Client: My target is a Sel1 repeat family protein from unclassified Limnohabitans: MRGESITLSPLFQSVPEEIQWHQTDANLGYTKAQHRLGLLYLESAIDAGELYQAYKWLFISVALGNETARYDLVEVNTRLDYDQINEAYQLAEDWFEEKFDEEFERDESSWSLELLKWRFALPLVN

My starting nanobody, numbered sequentially, is: QVQLQESGGGLVQPGGSLRLSCAASGTLFRLHNMGWYRQAPGKERELVASIDFRGGINYAESVEGRFTISRDNVKNTLYLQMNSLKPEDTAMYYCRDEIFGSWGQGTQVTVSS

Computed backbone of the complex, before any changes:
């Protein structure tokens, strides 16, 4: 079942390199990239800050409709205490708020369909 | 994780109204997509209404125009206003946190003469 370690993609020499690579697609709302990014942070986490990043990206991935990320979000959630969860949750909330900020530079033409649906308050398909 | 408690069910005559509440304990309601589901005897649990954290709403066709979902992020409470109730609405009603997939215990709604 689930329990296998995440495998570094052969295109990268390190986990930090792959993390950096996925930032662009994750910020464009591609939920598989968000899921992968969250798993990379979770597997490589040494301190709470990396667990907060894992929580953030897994939360965003699930919120945008990727139910397959839910198990991993639950896992990170069990590793954090109440105050840590509130801090990690704030990172996800800040990310969503940035997508609404009309004064922030953004290029919506590359956004995933899921992020566009959220941006324009359309229902996410169940 | 969020724990959910439904209330407001009961026995009502056809054409009546009920208001269901779902109290979420815990701290993290404001970004959660939420839903109301129901399960009638011998049937599978089905979505009745959903509301995302930005207020986007979806209804099952069978309840549209009769039911209204809403949320209060200050009270961490999800609501379902049910009007013009029919015998076909008889079911156990559950709220669900769509982020973690958590369910409440359910509240029974029975519509009969």
């Amino acid at each position: 079942m689930r329990g296998e370690s995440i495998t570094l993609s052969p295109l990268f020499q390190s986990v930090p390199e792959e993390i950096q690579w996925h930032q662009t697609d994750a910020n464009l709302g591609y939920t598989k990239a968000q899921h992968r990014l969250g798993l990379l942070y979770l597997e490589s986490a040494i301190d709470a800050g990396e667990l907060y990043q894992a929580y953030k990206w897994l939360f965003i991935s699930v919120a945008l409709g990727n139910e397959t990320a839910r198990y991993d979000l639950v896992e990170v959630n069990t590793r954090l205490d109440y105050d840590q969860i509130n801090e990690a949750y704030q990172l996800a909330e800040d990310w969503f708020e940035e997508k609404f900020d009309e004064e922030f530079e953004r290029d919506e033409s590359s956004w995933s369909l899921e992020l566009l649906k959220w941006r324009f308050a359309l229902p996410l398909v169940n | 994780q969020v724990q959910l408690q439904e209330s407001g069910g009961g026995l009502v005559q056809p054409g009546g109204s009920l208001r269901l509440s779902c109290a979420a304990s815990g701290t993290l309601f404001r970004l959660h997509n939420m839903g109301w589901y129901r399960q009638a005897p011998g049937k599978e649990r089905e979505l009745v209404a959903s509301i995302d954290f930005r207020g986007g709403i979806n209804y099952a066709e069978s309840v549209e125009g009769r039911f209204t979902i809403s949320r209060d992020n200050v009270k961490n409470t999800l609501y379902l206003q049910m009007n013009s109730l029919k015998p076909e609405d008889t079911a156990m009603y559950y709220c669900r946190d769509e982020i973690f997939g958590s369910w409440g215990q359910g509240t029974q709604v029975t519509v009969s003469s």

Consultant: Every structure and effect I describe is computed by modelling the complex, not measured.

Client: Does L28E with L31A in the binder improve binding?

Consultant: No, the prediction is roughly neutral, so the parent sequence stays. Both CDR1 leucines pack against target Y89, and L31 also meets target F59 and E93. The variant binds in a different pose, with E28 making no steady contact and A31 only grazing target N77, Y82 and I85, so the tie need not mean the leucines are dispensable.

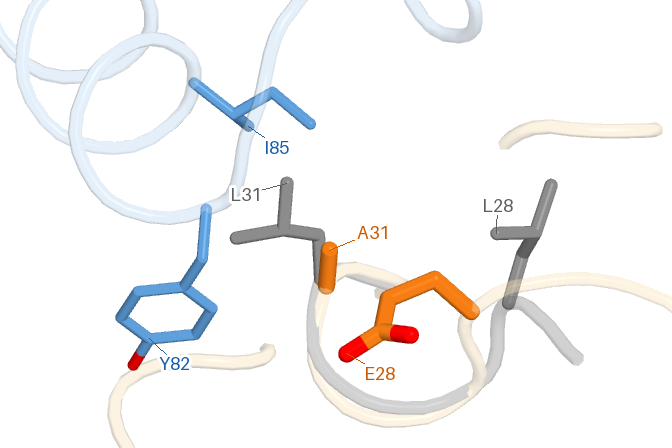
L31A and L28E near target Y82 and I85, with the old binder laid onto the new pose (old side chains gray, new orange, target blue). The close-ups each come from a single predicted structure, whose polar contacts are dashed; some don't hold up in repeat predictions, and the text doesn't count them.

Client: Tell me if T27V with F53Y compromises binding.

Consultant: Yes, predicted binding is compromised, with no reliable placement of the binder. Valine lacks the hydroxyl for T27's hydrogen bond to target N86, while tyrosine adds one where F53, in CDR2, packs against target F96 and W118. Either could be responsible.

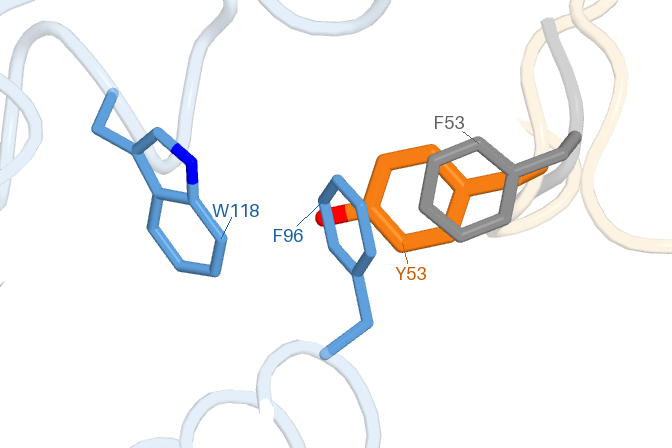
F53Y beside target F96 and W118.

Client: Does L31A with G56N make the association less stable?

Consultant: Yes, the modelled association becomes less stable and its geometry uncertain. Alanine is probably too short to replace L31 against target F59 and Y89. G56 only brushes target A121, and the asparagine's part is unclear.

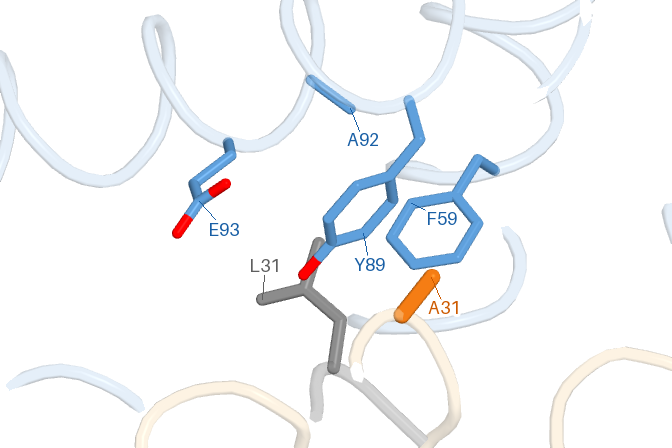
L31A with target F59, Y89, A92 and E93.

Client: Tell me whether combining L31Y, D52E and F100Y affects binding.

Consultant: It seems to: predicted binding weakens, and no dependable pose emerges. D52 hardly meets the target, but the tyrosines replace well-packed residues: L31, and the binder's F100, which lies in CDR3 against target L73, V74 and N77. Extra bulk or polarity may suit these sites poorly.

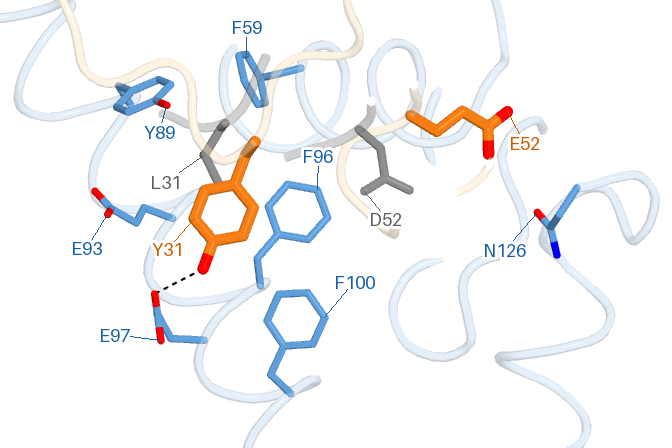
L31Y and D52E with target F59, Y89, E93 and nearby residues.

Client: How does L31Y with E98Q fare against the parent sequence?

Consultant: It is predicted to fare worse, with no clear pose. E98 hydrogen-bonds to target R70 through its backbone, which glutamine could also do, though the negative charge is lost. Two setbacks with Y31 suggest crowding there, without isolating it.

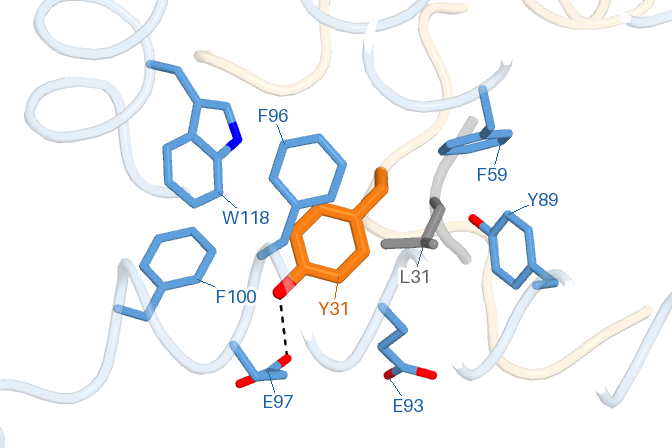
L31Y among target residues including F59, Y89 and E93.

Client: Does the combination of L31I, R54F and F100Y hurt binding?

Consultant: Yes, it hurts predicted binding, and the pose becomes uncertain. Isoleucine keeps leucine's size, but R54, which rests on the target's F100 and W118, loses its charge, and a hydroxyl again approaches hydrophobic target L73 and V74. I can't separate the effects.

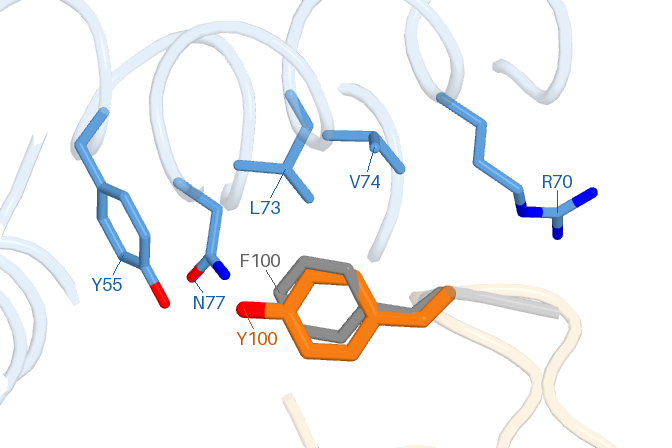
F100Y, laid onto the parent's pose, near target R70, L73, V74 and N77.

Client: Does G56R with G101A improve binding?

Consultant: Yes, predicted binding improves, and this becomes the parent sequence. Both glycines only skim the target. R56 now packs on target A121 and hydrogen-bonds to the backbone of target W118, while A101 packs on target R70. These additions at two separate sites apparently outweigh the lost contacts of binder T27, N33 and R54 with target Y82, A63 and W118, respectively.

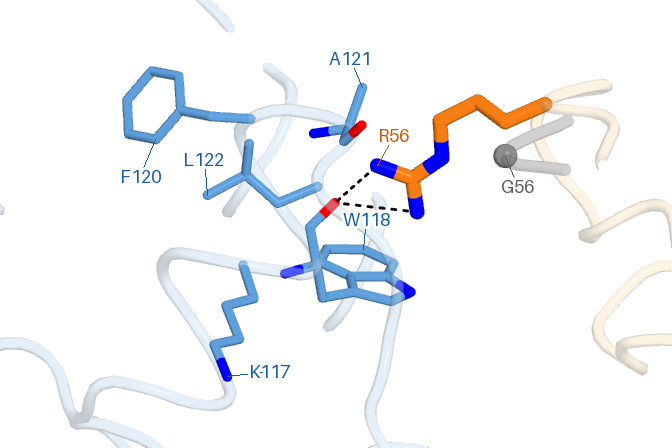
G56R beside target K117, W118, F120, A121 and L122.

Client: Tell me if L31I with I57T compromises binding.

Consultant: No, predicted binding is intact but no better, so neither is kept. I31 reproduces leucine's packing on target F59, Y89, A92 and E93 and its backbone hydrogen bond to Y89. Position 57 has no steady contact either way. Binder R54 gains a salt bridge to target E97, without evident benefit.

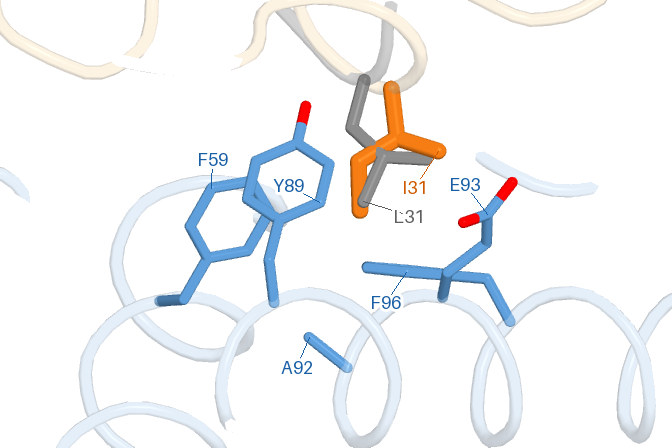
L31I with target F59, Y89, A92, E93 and F96.

Client: Does combining L28F, L31I and I57T make the association less stable?

Consultant: No, the modelled association becomes more stable, and all three enter the parent sequence. Since the other two are neutral together, the comparison points to L28F. Leucine packs on target N86 and Y89; the larger ring also reaches target Y82 and comes with a backbone hydrogen bond to Y89. An aromatic side chain plausibly spans this tyrosine-lined surface better. The salt bridge from binder R54 also reappears.

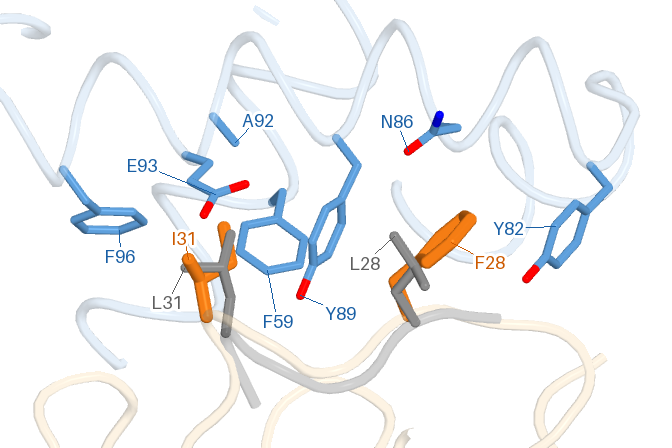
L31I and L28F with target residues including F59, Y82, N86 and Y89.

Client: Tell me whether T27V with I99D affects binding.

Consultant: It seems to: predicted binding weakens sharply, leaving no trustworthy pose. T27 has no steady contact by now, whereas I99 packs on target F59 and A63. Burying a charge on that nonpolar patch is the likelier problem.

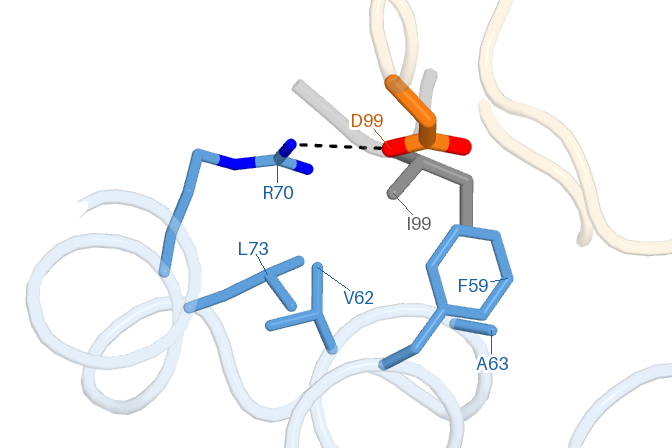
I99D with target F59, V62, A63, R70 and L73.

Client: Briefly, how does R30Q with E98Y fare?

Consultant: It fares far worse in the prediction, with the placement unresolved. Glutamine cannot preserve R30's salt bridge to target E93, and tyrosine replaces an acidic residue with a bulky ring near target R70. Both may cost electrostatic attraction.

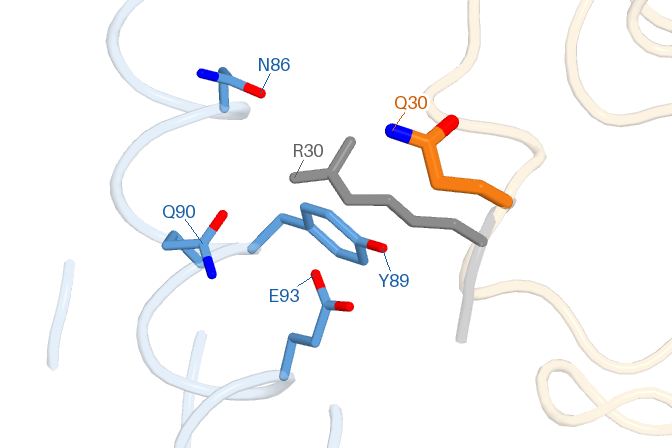
R30Q with target N86, Y89, Q90 and E93.

Client: Does N33D with R54Y hurt binding?

Consultant: Yes, it hurts predicted binding badly, and no convincing pose forms. N33 only grazes target W118, but R54 pairs with target E97 and packs on the target's F100. Tyrosine forfeits that pairing, and aspartate adds negative charge facing an acidic region.

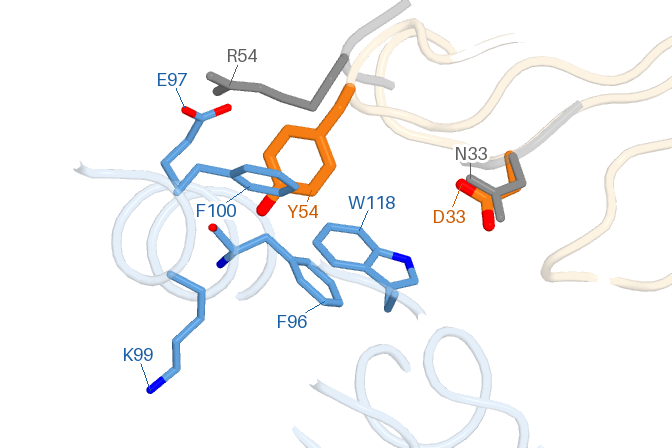
R54Y and N33D, laid onto the parent's pose, near target F96, E97, F100 and W118.

Client: Does F29R with I99L improve binding?

Consultant: No, it makes predicted binding much worse, with no settled pose. F29 has only slight contact with target Y89, and leucine keeps I99's hydrophobic character, so the contacts don't explain much. Side-chain shape against target F59 and A63 may matter, or arginine may disturb CDR1.

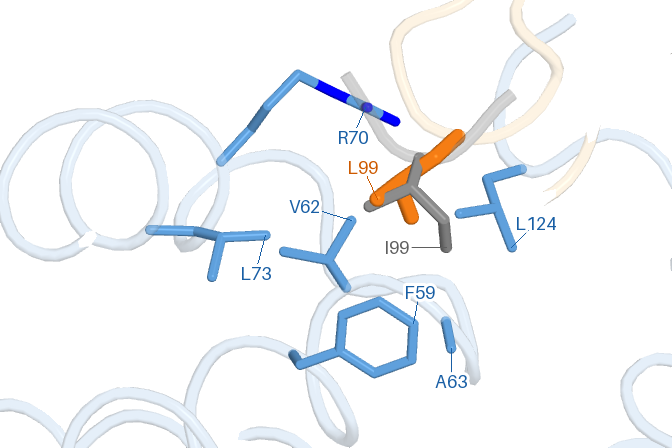
I99L among target residues including F59, V62 and A63.

Client: Tell me if the set R54E, I99L and A101P compromises binding.

Consultant: Yes, predicted binding is severely compromised, and the binder can't be placed with confidence. Glutamate would turn R54's attraction to target E97 into repulsion. Proline could also distort CDR3, where I99 and A101 both contact target R70, so I99L again can't be judged alone.

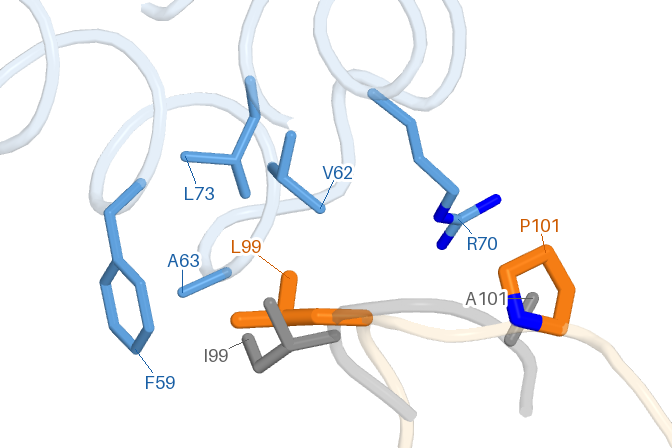
I99L and A101P, laid onto the parent's pose, near target F59, A63 and R70.

Client: Does F29M with D52G make the association less stable?

Consultant: No, the modelled association becomes more stable, making this the parent sequence. M29 only brushes target Y89, as F29 does, and position 52 has no steady contact before or after. The gain may be indirect, through the loops settling differently: binder G26 and H32 gain backbone hydrogen bonds to target N77 and Y89, respectively. Binder R56 trades its bonds to the backbone of target W118 and R119 for one to that of A121.

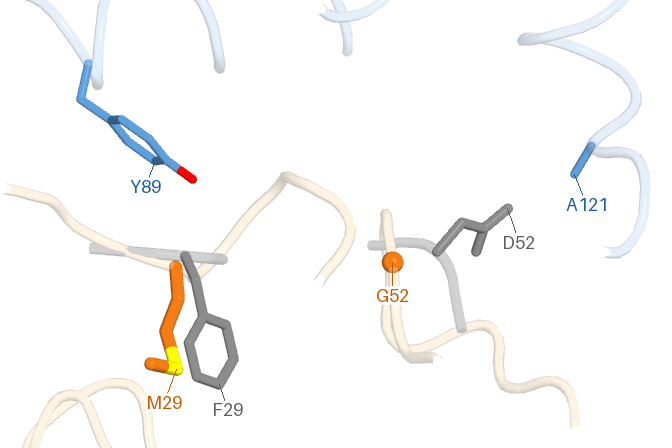
F29M and D52G with target Y89 and A121.

Client: Tell me whether N33L, F53W and R56Q together affect binding.

Consultant: They seem to: predicted binding weakens greatly. Position 33 goes from no steady contact to grazing target A63, and Q56 loses arginine's hydrogen bond to target A121. W53 keeps target F96 and W118 but exchanges E97 and F100 for F59, Y89 and E93. It may intrude on CDR1's site, since binder I31 loses target F59, and binder G26 and R30 lose backbone hydrogen bonds.

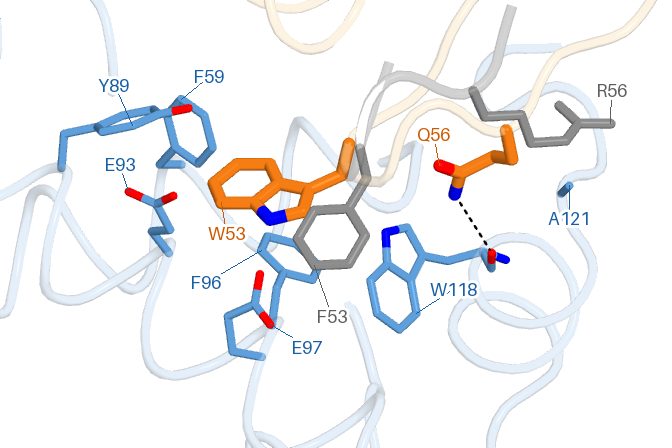
F53W and R56Q with target residues including F59, Y89, F96, W118 and A121.

Client: How does I99E with F100N compare with the parent sequence?

Consultant: It is expected to fare far worse, with no credible pose. Binder I99 covers target F59, V62 and A63, and binder F100 covers target L73, V74 and N77. Making both polar probably removes CDR3's hydrophobic anchor.

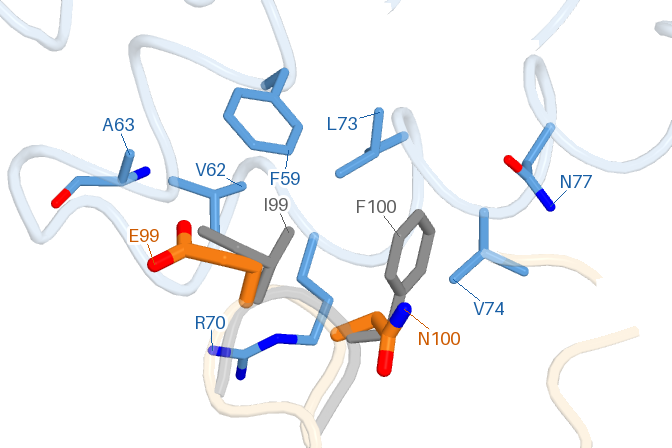
I99E and F100N, laid onto the parent's pose, near target F59, V62, A63, L73 and V74.

Client: Does F28I with I31F hurt binding?

Consultant: Yes, it hurts predicted binding heavily, leaving the pose in doubt. The swap preserves composition, so placement seems to matter. Isoleucine probably can't match F28's reach across target Y82, I85, N86 and Y89, while a ring at 31 may crowd target F59 and Y89.

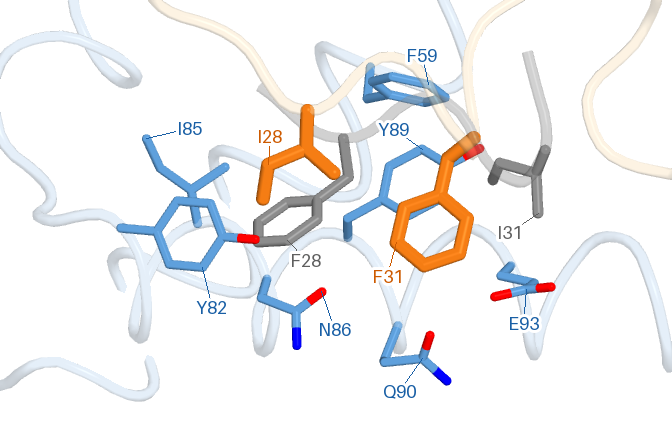
I31F and F28I with target residues including F59, Y82, I85 and Y89.

Client: Does R30L with N33Y improve binding?

Consultant: No, it makes predicted binding far worse. L30 loses arginine's salt bridge to target E93 and hydrogen bonds to target N86 and Y89. Y33 gains packing on target F59, but the pose shifts, and binder F28 loses target N86 and Y89. One new contact apparently can't offset a loosened CDR1.

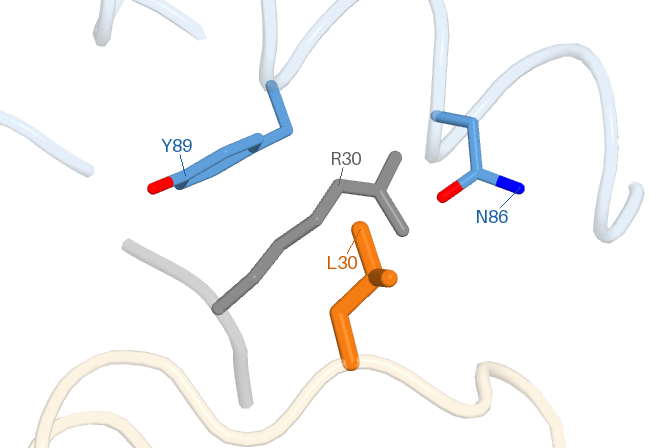
R30L near target N86 and Y89, with the old binder laid onto the new pose.

Client: Which design is best overall?

Consultant: The one carrying L28F, F29M, L31I, D52G, G56R, I57T and G101A. It has a confidently modelled interface and is predicted to bind far better than the start: QVQLQESGGGLVQPGGSLRLSCAASGTFMRIHNMGWYRQAPGKERELVASIGFRGRTNYAESVEGRFTISRDNVKNTLYLQMNSLKPEDTAMYYCRDEIFASWGQGTQVTVSS

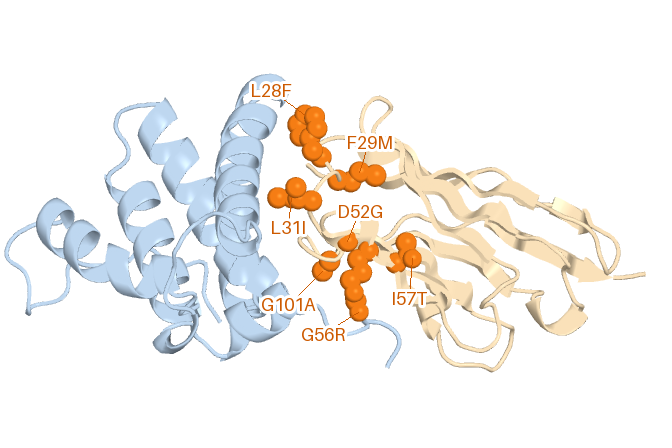
The final complex, with the target pale blue, the binder pale orange and side chains that differ from the start as orange spheres.

Client: What does this target want from a binder?

Consultant: The predictions favor hydrophobic side chains matched in size to its mostly helical surface. In CDR1, that means phenylalanine at 28 across target Y82 to Y89, and leucine or isoleucine at 31 against target F59 and Y89. In CDR2, F53 covers target F96 and W118. In CDR3, I99 meets target F59, V62 and A63, and the binder's F100 meets target L73 and V74.

Around these, they favor arginines: binder R30 paired with target E93, R54 with target E97, and R56 reaching the target's backbone at A121. Alanine at 101 adds packing on target R70, and M29 with G52 seems to help indirectly.

They disfavor rings at 31, larger rings at 53, polar groups at 99 and 100, replacing N33 and losing those arginines; even leucine at 99 is suspect. Each warning comes from substitutions made in combination, so it is an inference about any single position.